Q: The target is the TnsD family Tn7-like transposition protein from Vibrio harveyi, possibly a single domain of it: MSQWRHHLRMVRRKRQERDLLQCYIQQHPNAFRTEIKTKCSAYMWLYKHDREWLYNQLPPAQLRHKKTPINWQARDLVVLTQLRSLKDEYTSISAIDRAVGGHSWLTKMKERFPLSHRYAKRLLVNR

The starting minibinder is: SEFDRKVGATERLLSAGYQALVRAFEVGGDNPSPRMERVEVRLTNLRVPANARLAEAKRKRSADLLNALINGPLLGDVARTMAELRRVIAAEA

Folding the sequences together gives this model.
Amino acid sequence: MSQWRHHLRMVRRKRQERDLLQCYIQQHPNAFRTEIKTKCSAYMWLYKHDREWLYNQLPPAQLRHKKTPINWQARDLVVLTQLRSLKDEYTSISAIDRAVGGHSWLTKMKERFPLSHRYAKRLLVNR
Amino acid sequence: SEFDRKVGATERLLSAGYQALVRAFEVGGDNPSPRMERVEVRLTNLRVPANARLAEAKRKRSADLLNALINGPLLGDVARTMAELRRVIAAEA
């Protein structure tokens, strides 16, 4: 008797957890497996009790890699290219920063953007 | 791995090009010579797509994309333009 009730609860739980996972994947079609593992509450129960089905639903495994640090040199060069396309006249670095996105990178993070900051100085009127 | 070795070598080349640009901006200051400015612009324009293609090859771990970048003209043009920039820096420093 108790084995039957436990079995029925497991079948119901399995359906509930499967529905949660499928809903999450539908709402986040670009999610990696690692995001689904950490943010979808159904993942761990399905991993323990319904692993084969779980893996059939997951997006393809990503190649394992270390999180890449921010490439500040590449960012500096992209901003520099944007600065070179500016056609207006500017009287301050703050005005130029607003023109290329308003992130305050050229005023508050200039040590990370040495090429862009120096080029922005070249753009200033009365230089 | 061979892939990781090639990525590292490419990253070192692109980083050297960036450092040459930093040095050129130091020498040219607010008013670089026309020759220095032309080489600065050329090197920047080469490095932007080179960085983008390297990043894509790394993200996909694609040996084909990486080899296409390495065997194509772009990295050779970066190296040649960087060498020219260093000569201009030396002449004008």

A: All structures and binding outcomes here are computed predictions, not measurements.

Q: What do the binder swaps E11D and M82I do?

A: Predicted affinity rises, and this variant becomes the baseline. Neither position, in helix 1 or helix 4, has a steady target contact before or after. Elsewhere, binder L21 now packs on target L77, while binder R47 and N51 hydrogen-bond to target Q73 and N71. The effect may be indirect, and neither swap can be credited alone.

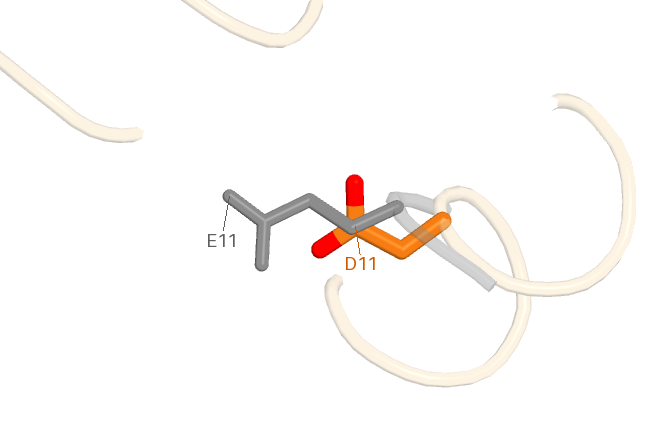
E11D, with no target residue near enough to draw; close-ups show old side chains in gray, new ones in orange and target residues in blue. Dashes in these pictures mark polar contacts in a single prediction; some don't hold up in repeat predictions, and the text doesn't count them.

Q: How about F25H with E26Q in helix 1?

A: Predicted binding is weaker. Binder F25 lies against target L80, L115, R118 and R122, whereas histidine keeps only R118, to which it hydrogen-bonds. Binder E26 only grazes R118, and glutamine has no steady contact. Binder E37 gains a salt bridge to target R122, but binder V22, G29 and P32 lose contacts. A smaller, polar ring probably covers the leucines poorly, though the swaps are not separated.

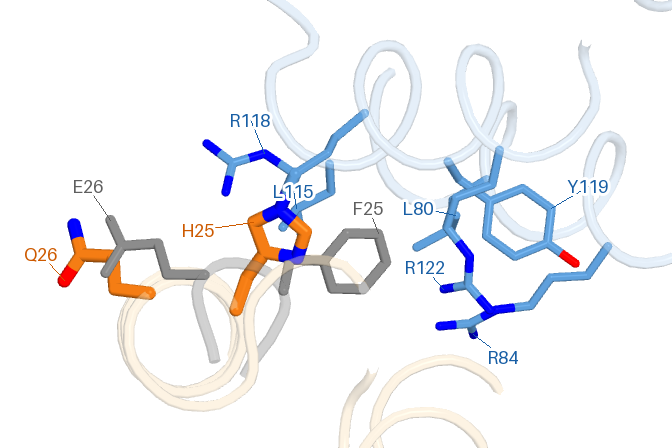
F25H and E26Q with target L80, R84, L115, R118, Y119 and R122.

Q: What happens with L21F?

A: It is predicted to destabilize the complex severely, and no reliable binding pose emerges. Binder L21, in helix 1, sits against target L77 and L115. Phenylalanine is also hydrophobic, so the likely problem is shape: a larger, rigid ring may not fit where leucine does.

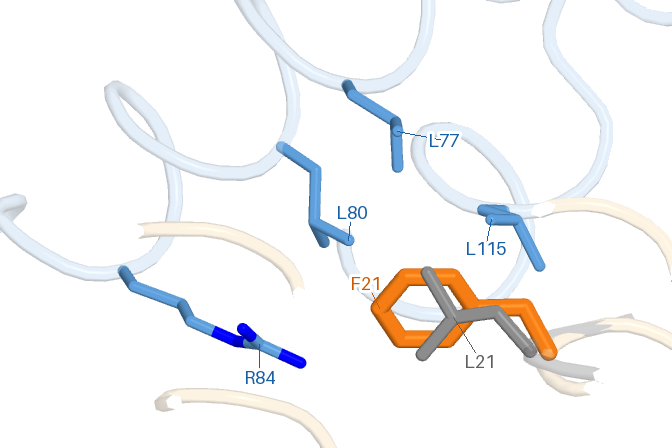
L21F laid onto the baseline pose, with target L77, L80, R84 and L115.

Q: And Y18I together with F25G?

A: Predicted affinity falls sharply, with no dependable pose. Binder Y18, in helix 1, rests on target Q73, D76, L77 and L115 and hydrogen-bonds to D76. Isoleucine cannot make that bond, and glycine at 25 removes the other ring entirely while tending to loosen a helix. Losing both aromatics plausibly strips out the center of the interface.

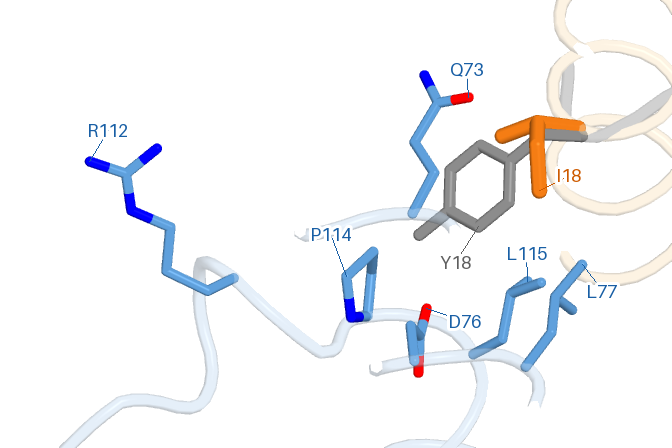
Y18I laid onto the baseline pose, with target Q73, D76, L77, R112, P114 and L115.

Q: What does G28A do?

A: Predicted binding is essentially unchanged, so the baseline keeps glycine. The added methyl group in helix 1 just brushes target R122, where glycine has no steady contact. Binder E40 gains a salt bridge to R122, and binder L21 loses touch with target L77. There appears to be room for alanine, but little for it to grip.

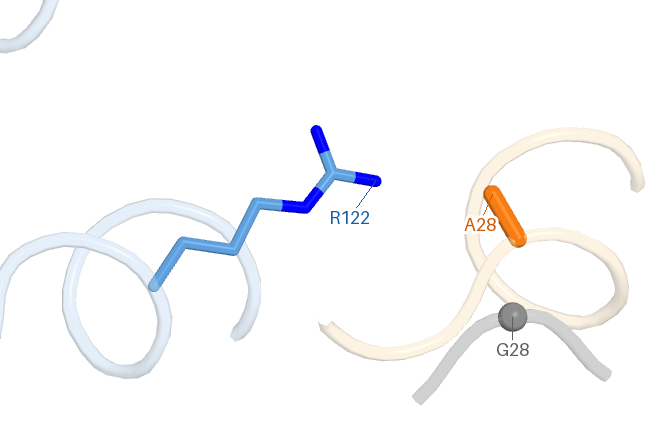
G28A with target R122.

Q: What about E26V, E40R, R47M and V48S?

A: This variant is expected to be a weaker binder. In helix 2, binder E40 trades its salt bridge with target R84 for an arginine near the like-charged target R122. Methionine at 47 still meets target L77 but drops the hydrogen bond to Q73. Serine at 48 only skims target L77 and T81, where valine packs on L77. Position 26 remains marginal, and binder L21, F25 and P32 lose some packing. Repulsion and reduced hydrophobic cover are both plausible causes.

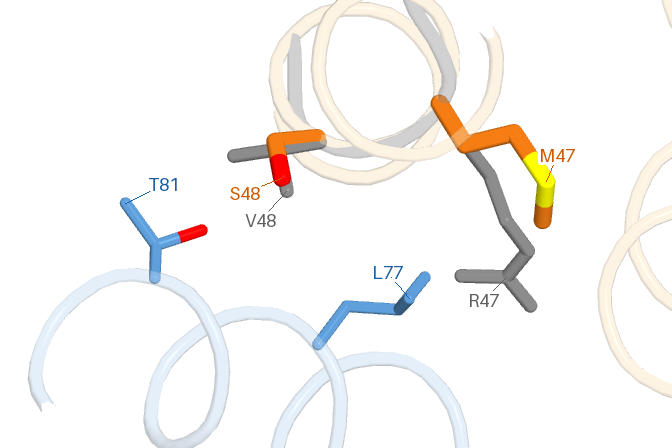
R47M and V48S with target L77 and T81, the old binder laid onto the new pose.

Q: How does the combination Y18Q, F25N, G29M and R59E fare?

A: Predicted binding is greatly reduced, and the binder finds no convincing placement. Both helix 1 rings become polar amides, ill suited to the target's leucines. Binder G29, in the following loop, hydrogen-bonds to target R122 through its backbone, and methionine might restrict that geometry. Binder R59 has no steady contact to lose. The individual contributions cannot be told apart.

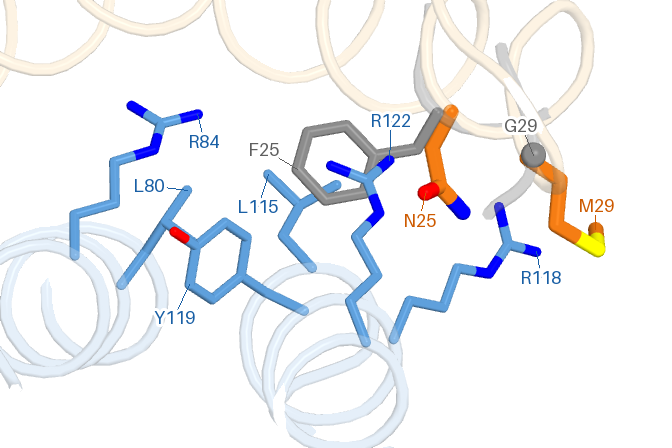
F25N and G29M laid onto the baseline pose, with target L80, R84, L115, R118, Y119 and R122.

Q: And Y18M with F25Q?

A: Predicted affinity falls, and the binder docks differently. Methionine at 18 lies on target V78 and W105, and glutamine at 25 on target A74, L77 and V78. Both positions leave target L115, which suggests that the original rings help set the binder's orientation.

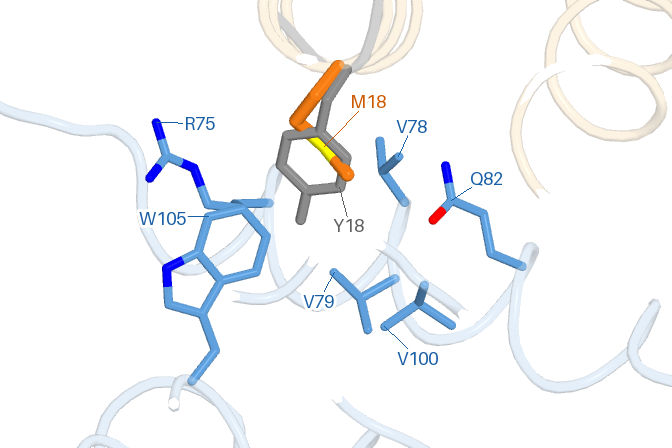
Y18M with target R75, V78, V79, Q82, V100 and W105, the old binder laid onto the new pose.

Q: What comes of Y18Q, V22A, F25W and D30E?

A: Predicted binding is much weaker, with no trustworthy pose. Glutamine removes the ring at 18, alanine shortens binder V22 where it meets target L115, and tryptophan adds bulk at 25. Glutamate keeps the charge of binder D30, a loop residue paired with target R127, but lengthens it. Disturbed packing around L115 is a reasonable guess, though tryptophan itself cannot be judged from this mixture.

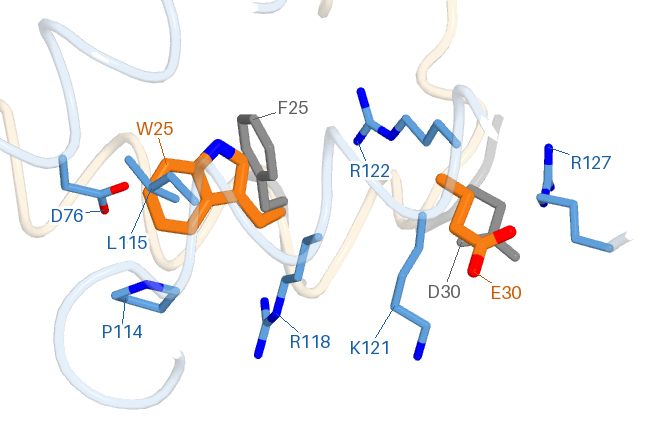
F25W and D30E laid onto the baseline pose, with target D76, P114, L115, R118, K121, R122 and R127.

Q: What about V41Q and N51I in helix 2?

A: The pair is predicted to destabilize the complex greatly, leaving its arrangement uncertain. In the baseline, binder V41 leans on target R84, and binder N51 hydrogen-bonds to target N71. Glutamine replaces a compact nonpolar group with a flexible polar one, and isoleucine cannot form the hydrogen bond. Either could matter, but these modest contacts do not fully explain so large a drop.

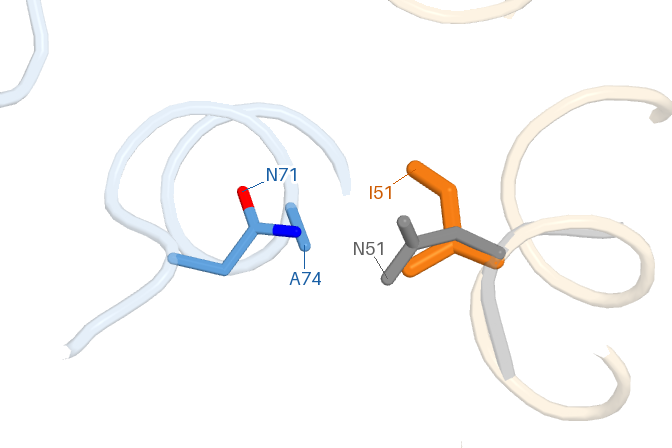
N51I laid onto the baseline pose, with target N71 and A74.

Q: What does R47L do?

A: Predicted binding is improved, and the swap is carried forward. Binder R47, in helix 2, packs on target L77 and hydrogen-bonds to Q73; leucine keeps only the packing. Binder N51 moves from its bond with target N71 to rest on A74, and binder L21 loses contact with L77. Leucine probably suits the nonpolar L77 better than a long, charged side chain does. The earlier methionine here came with other swaps, so it is no clean comparison.

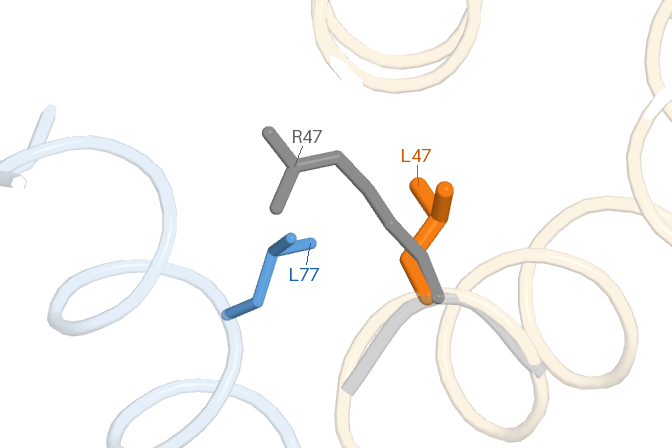
R47L with target L77, the old binder laid onto the new pose.

Q: And R59E?

A: Predicted affinity stays about level, and the baseline retains arginine. Neither residue at this helix 2 position holds a steady target contact, which may be why reversing the charge matters so little.

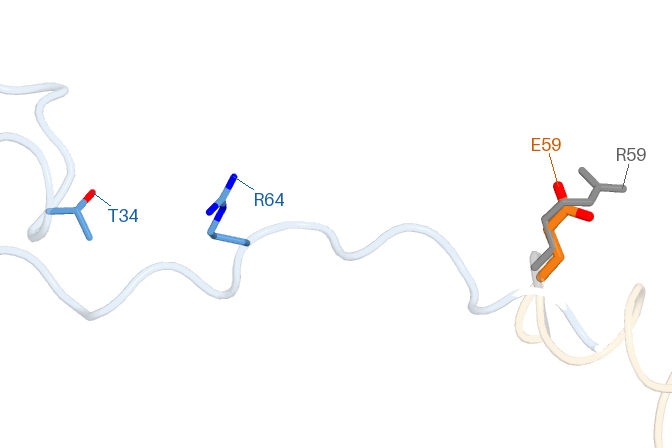
R59E with target T34 and R64.

Q: How do G28A, D30R, A63P and L66R fare together?

A: The variant is expected to be a stronger binder, and all four swaps enter the baseline. Binder D30 by now only grazes target R122. Arginine there hydrogen-bonds to the backbone of target K121 and L124 and lies along K121 and R127. Backbone carbonyls can accept its hydrogen bonds even in this positively charged area. Alanine at 28 again just brushes R122, and positions 63 and 66 in helix 3 have no steady target contact. The new loop contacts are a plausible source of the gain, but no variant isolates D30R.

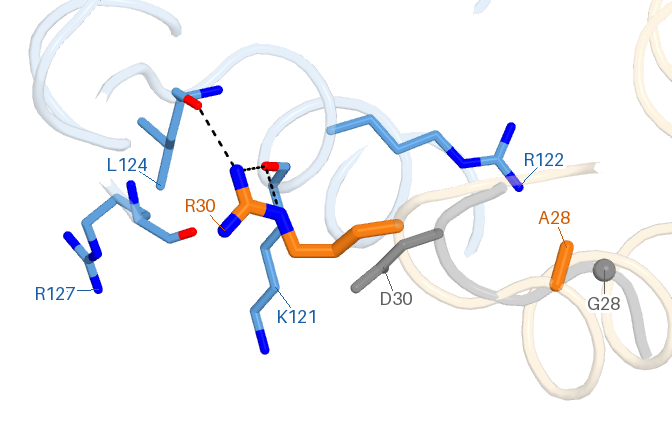
D30R and G28A with target K121, R122, L124 and R127.

Q: What happens with F25R?

A: Predicted binding is reduced. Phenylalanine nestles among target L80, L115, R118, Y119 and R122; arginine packs only on R118 and brings positive charge close to R122. Binder E37 picks up a salt bridge to R122, but binder G29 and R30 lose their hydrogen bonds to the target. This lone swap suggests that the site prefers a nonpolar ring, which may also position the neighboring binder loop.

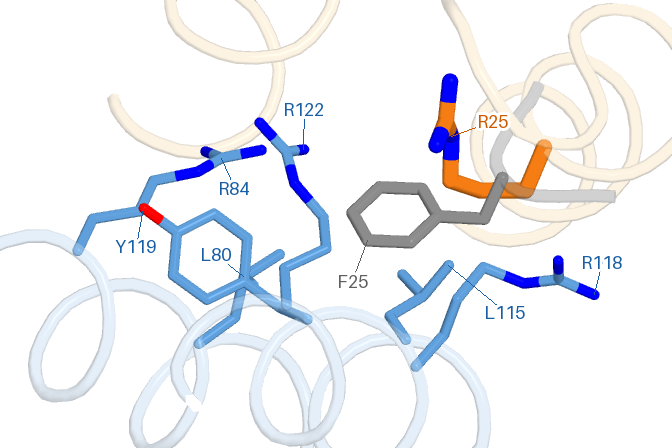
F25R with target L80, R84, L115, R118, Y119 and R122.

Q: How about R30Q with R59Y?

A: There is little change in predicted binding, so the baseline stands. Glutamine at 30 gives up arginine's bonds to the backbone of target K121 and L124, but still packs on K121. It hydrogen-bonds to the backbone of target R122, and through its own backbone to target R127, which binder N31 now bonds to as well. Position 59 still has no steady contact. The loop seems able to exchange one hydrogen-bond network for another, without needing a positive charge.

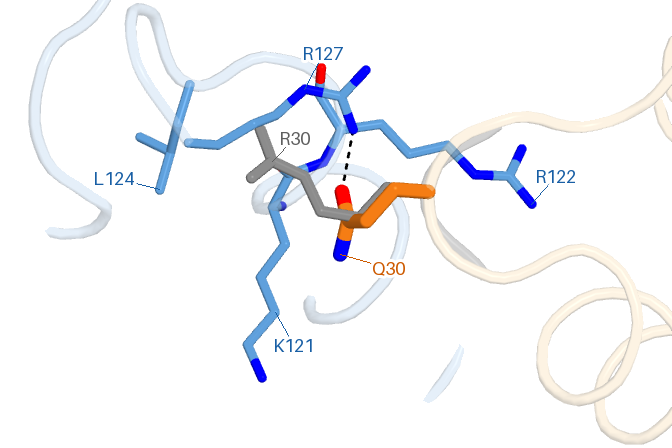
R30Q with target K121, R122, L124 and R127.

Q: And Y18F, R30G, E40F and V48Q?

A: Predicted affinity falls steeply, and the swaps are not kept. Phenylalanine at 18 preserves the packing and adds target P114, but lacks the hydroxyl that bonds to target D76. Glycine at 30 loses arginine's hydrogen bonds and only grazes target R122. Phenylalanine at 40 exchanges a salt bridge with R122 for packing on target L80, and glutamine at 48 hydrogen-bonds to target T81 and the L77 backbone.

Binder V22 and E26 gain contacts, but binder F25 leaves L80, P32 leaves R122, and T44 loses its bond to target R84. The new contacts apparently do not make up for the lost ones, though no single swap can be blamed.

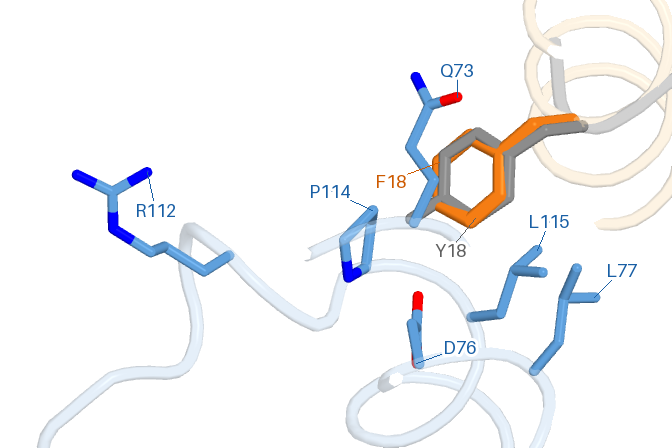
Y18F with target Q73, D76, L77, R112, P114 and L115.

Q: Which design comes out best overall?

A: The one carrying E11D, G28A, D30R, R47L, A63P, L66R and M82I. Its predicted binding is far stronger than the starting design's, and its interface is modelled with confidence.

Its sequence is: SEFDRKVGATDRLLSAGYQALVRAFEVAGRNPSPRMERVEVRLTNLLVPANARLAEAKRKRSPDLRNALINGPLLGDVARTIAELRRVIAAEA

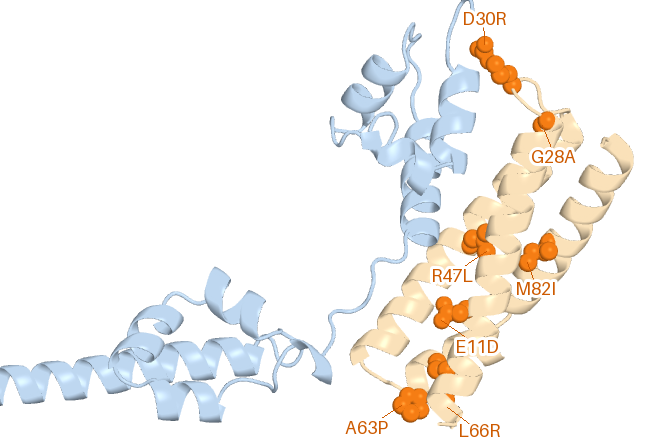
The whole final complex, with the target pale blue, the binder pale orange and side chains that differ from the start as orange spheres.

Q: What does this target want from a binder?

A: The predictions favor close-fitting hydrophobic cover over target L77, L80 and L115, surrounded by polar contacts. In binder helix 1, that means tyrosine at 18, bonded to target D76, phenylalanine at 25, and L21 and V22 against target L115. In helix 2, they favor leucine over arginine at 47, beside V48 on target L77. The best design also keeps binder V41 and T44 at target R84, N51 at target A74, and an acidic E40 near the target's arginines.

In the binder loop, G29 and P32 meet target R122, while arginine or glutamine at 30 can hydrogen-bond to the target's backbone. Position 28 accepts alanine, and 59 appears tolerant.

The clearest things to avoid are a bulky ring at 21 and arginine at 25. On the evidence of combined swaps, the predictions also disfavor removing the rings at 18 and 25, placing positive charge at 40, putting polar residues at 48, and pairing V41Q with N51I.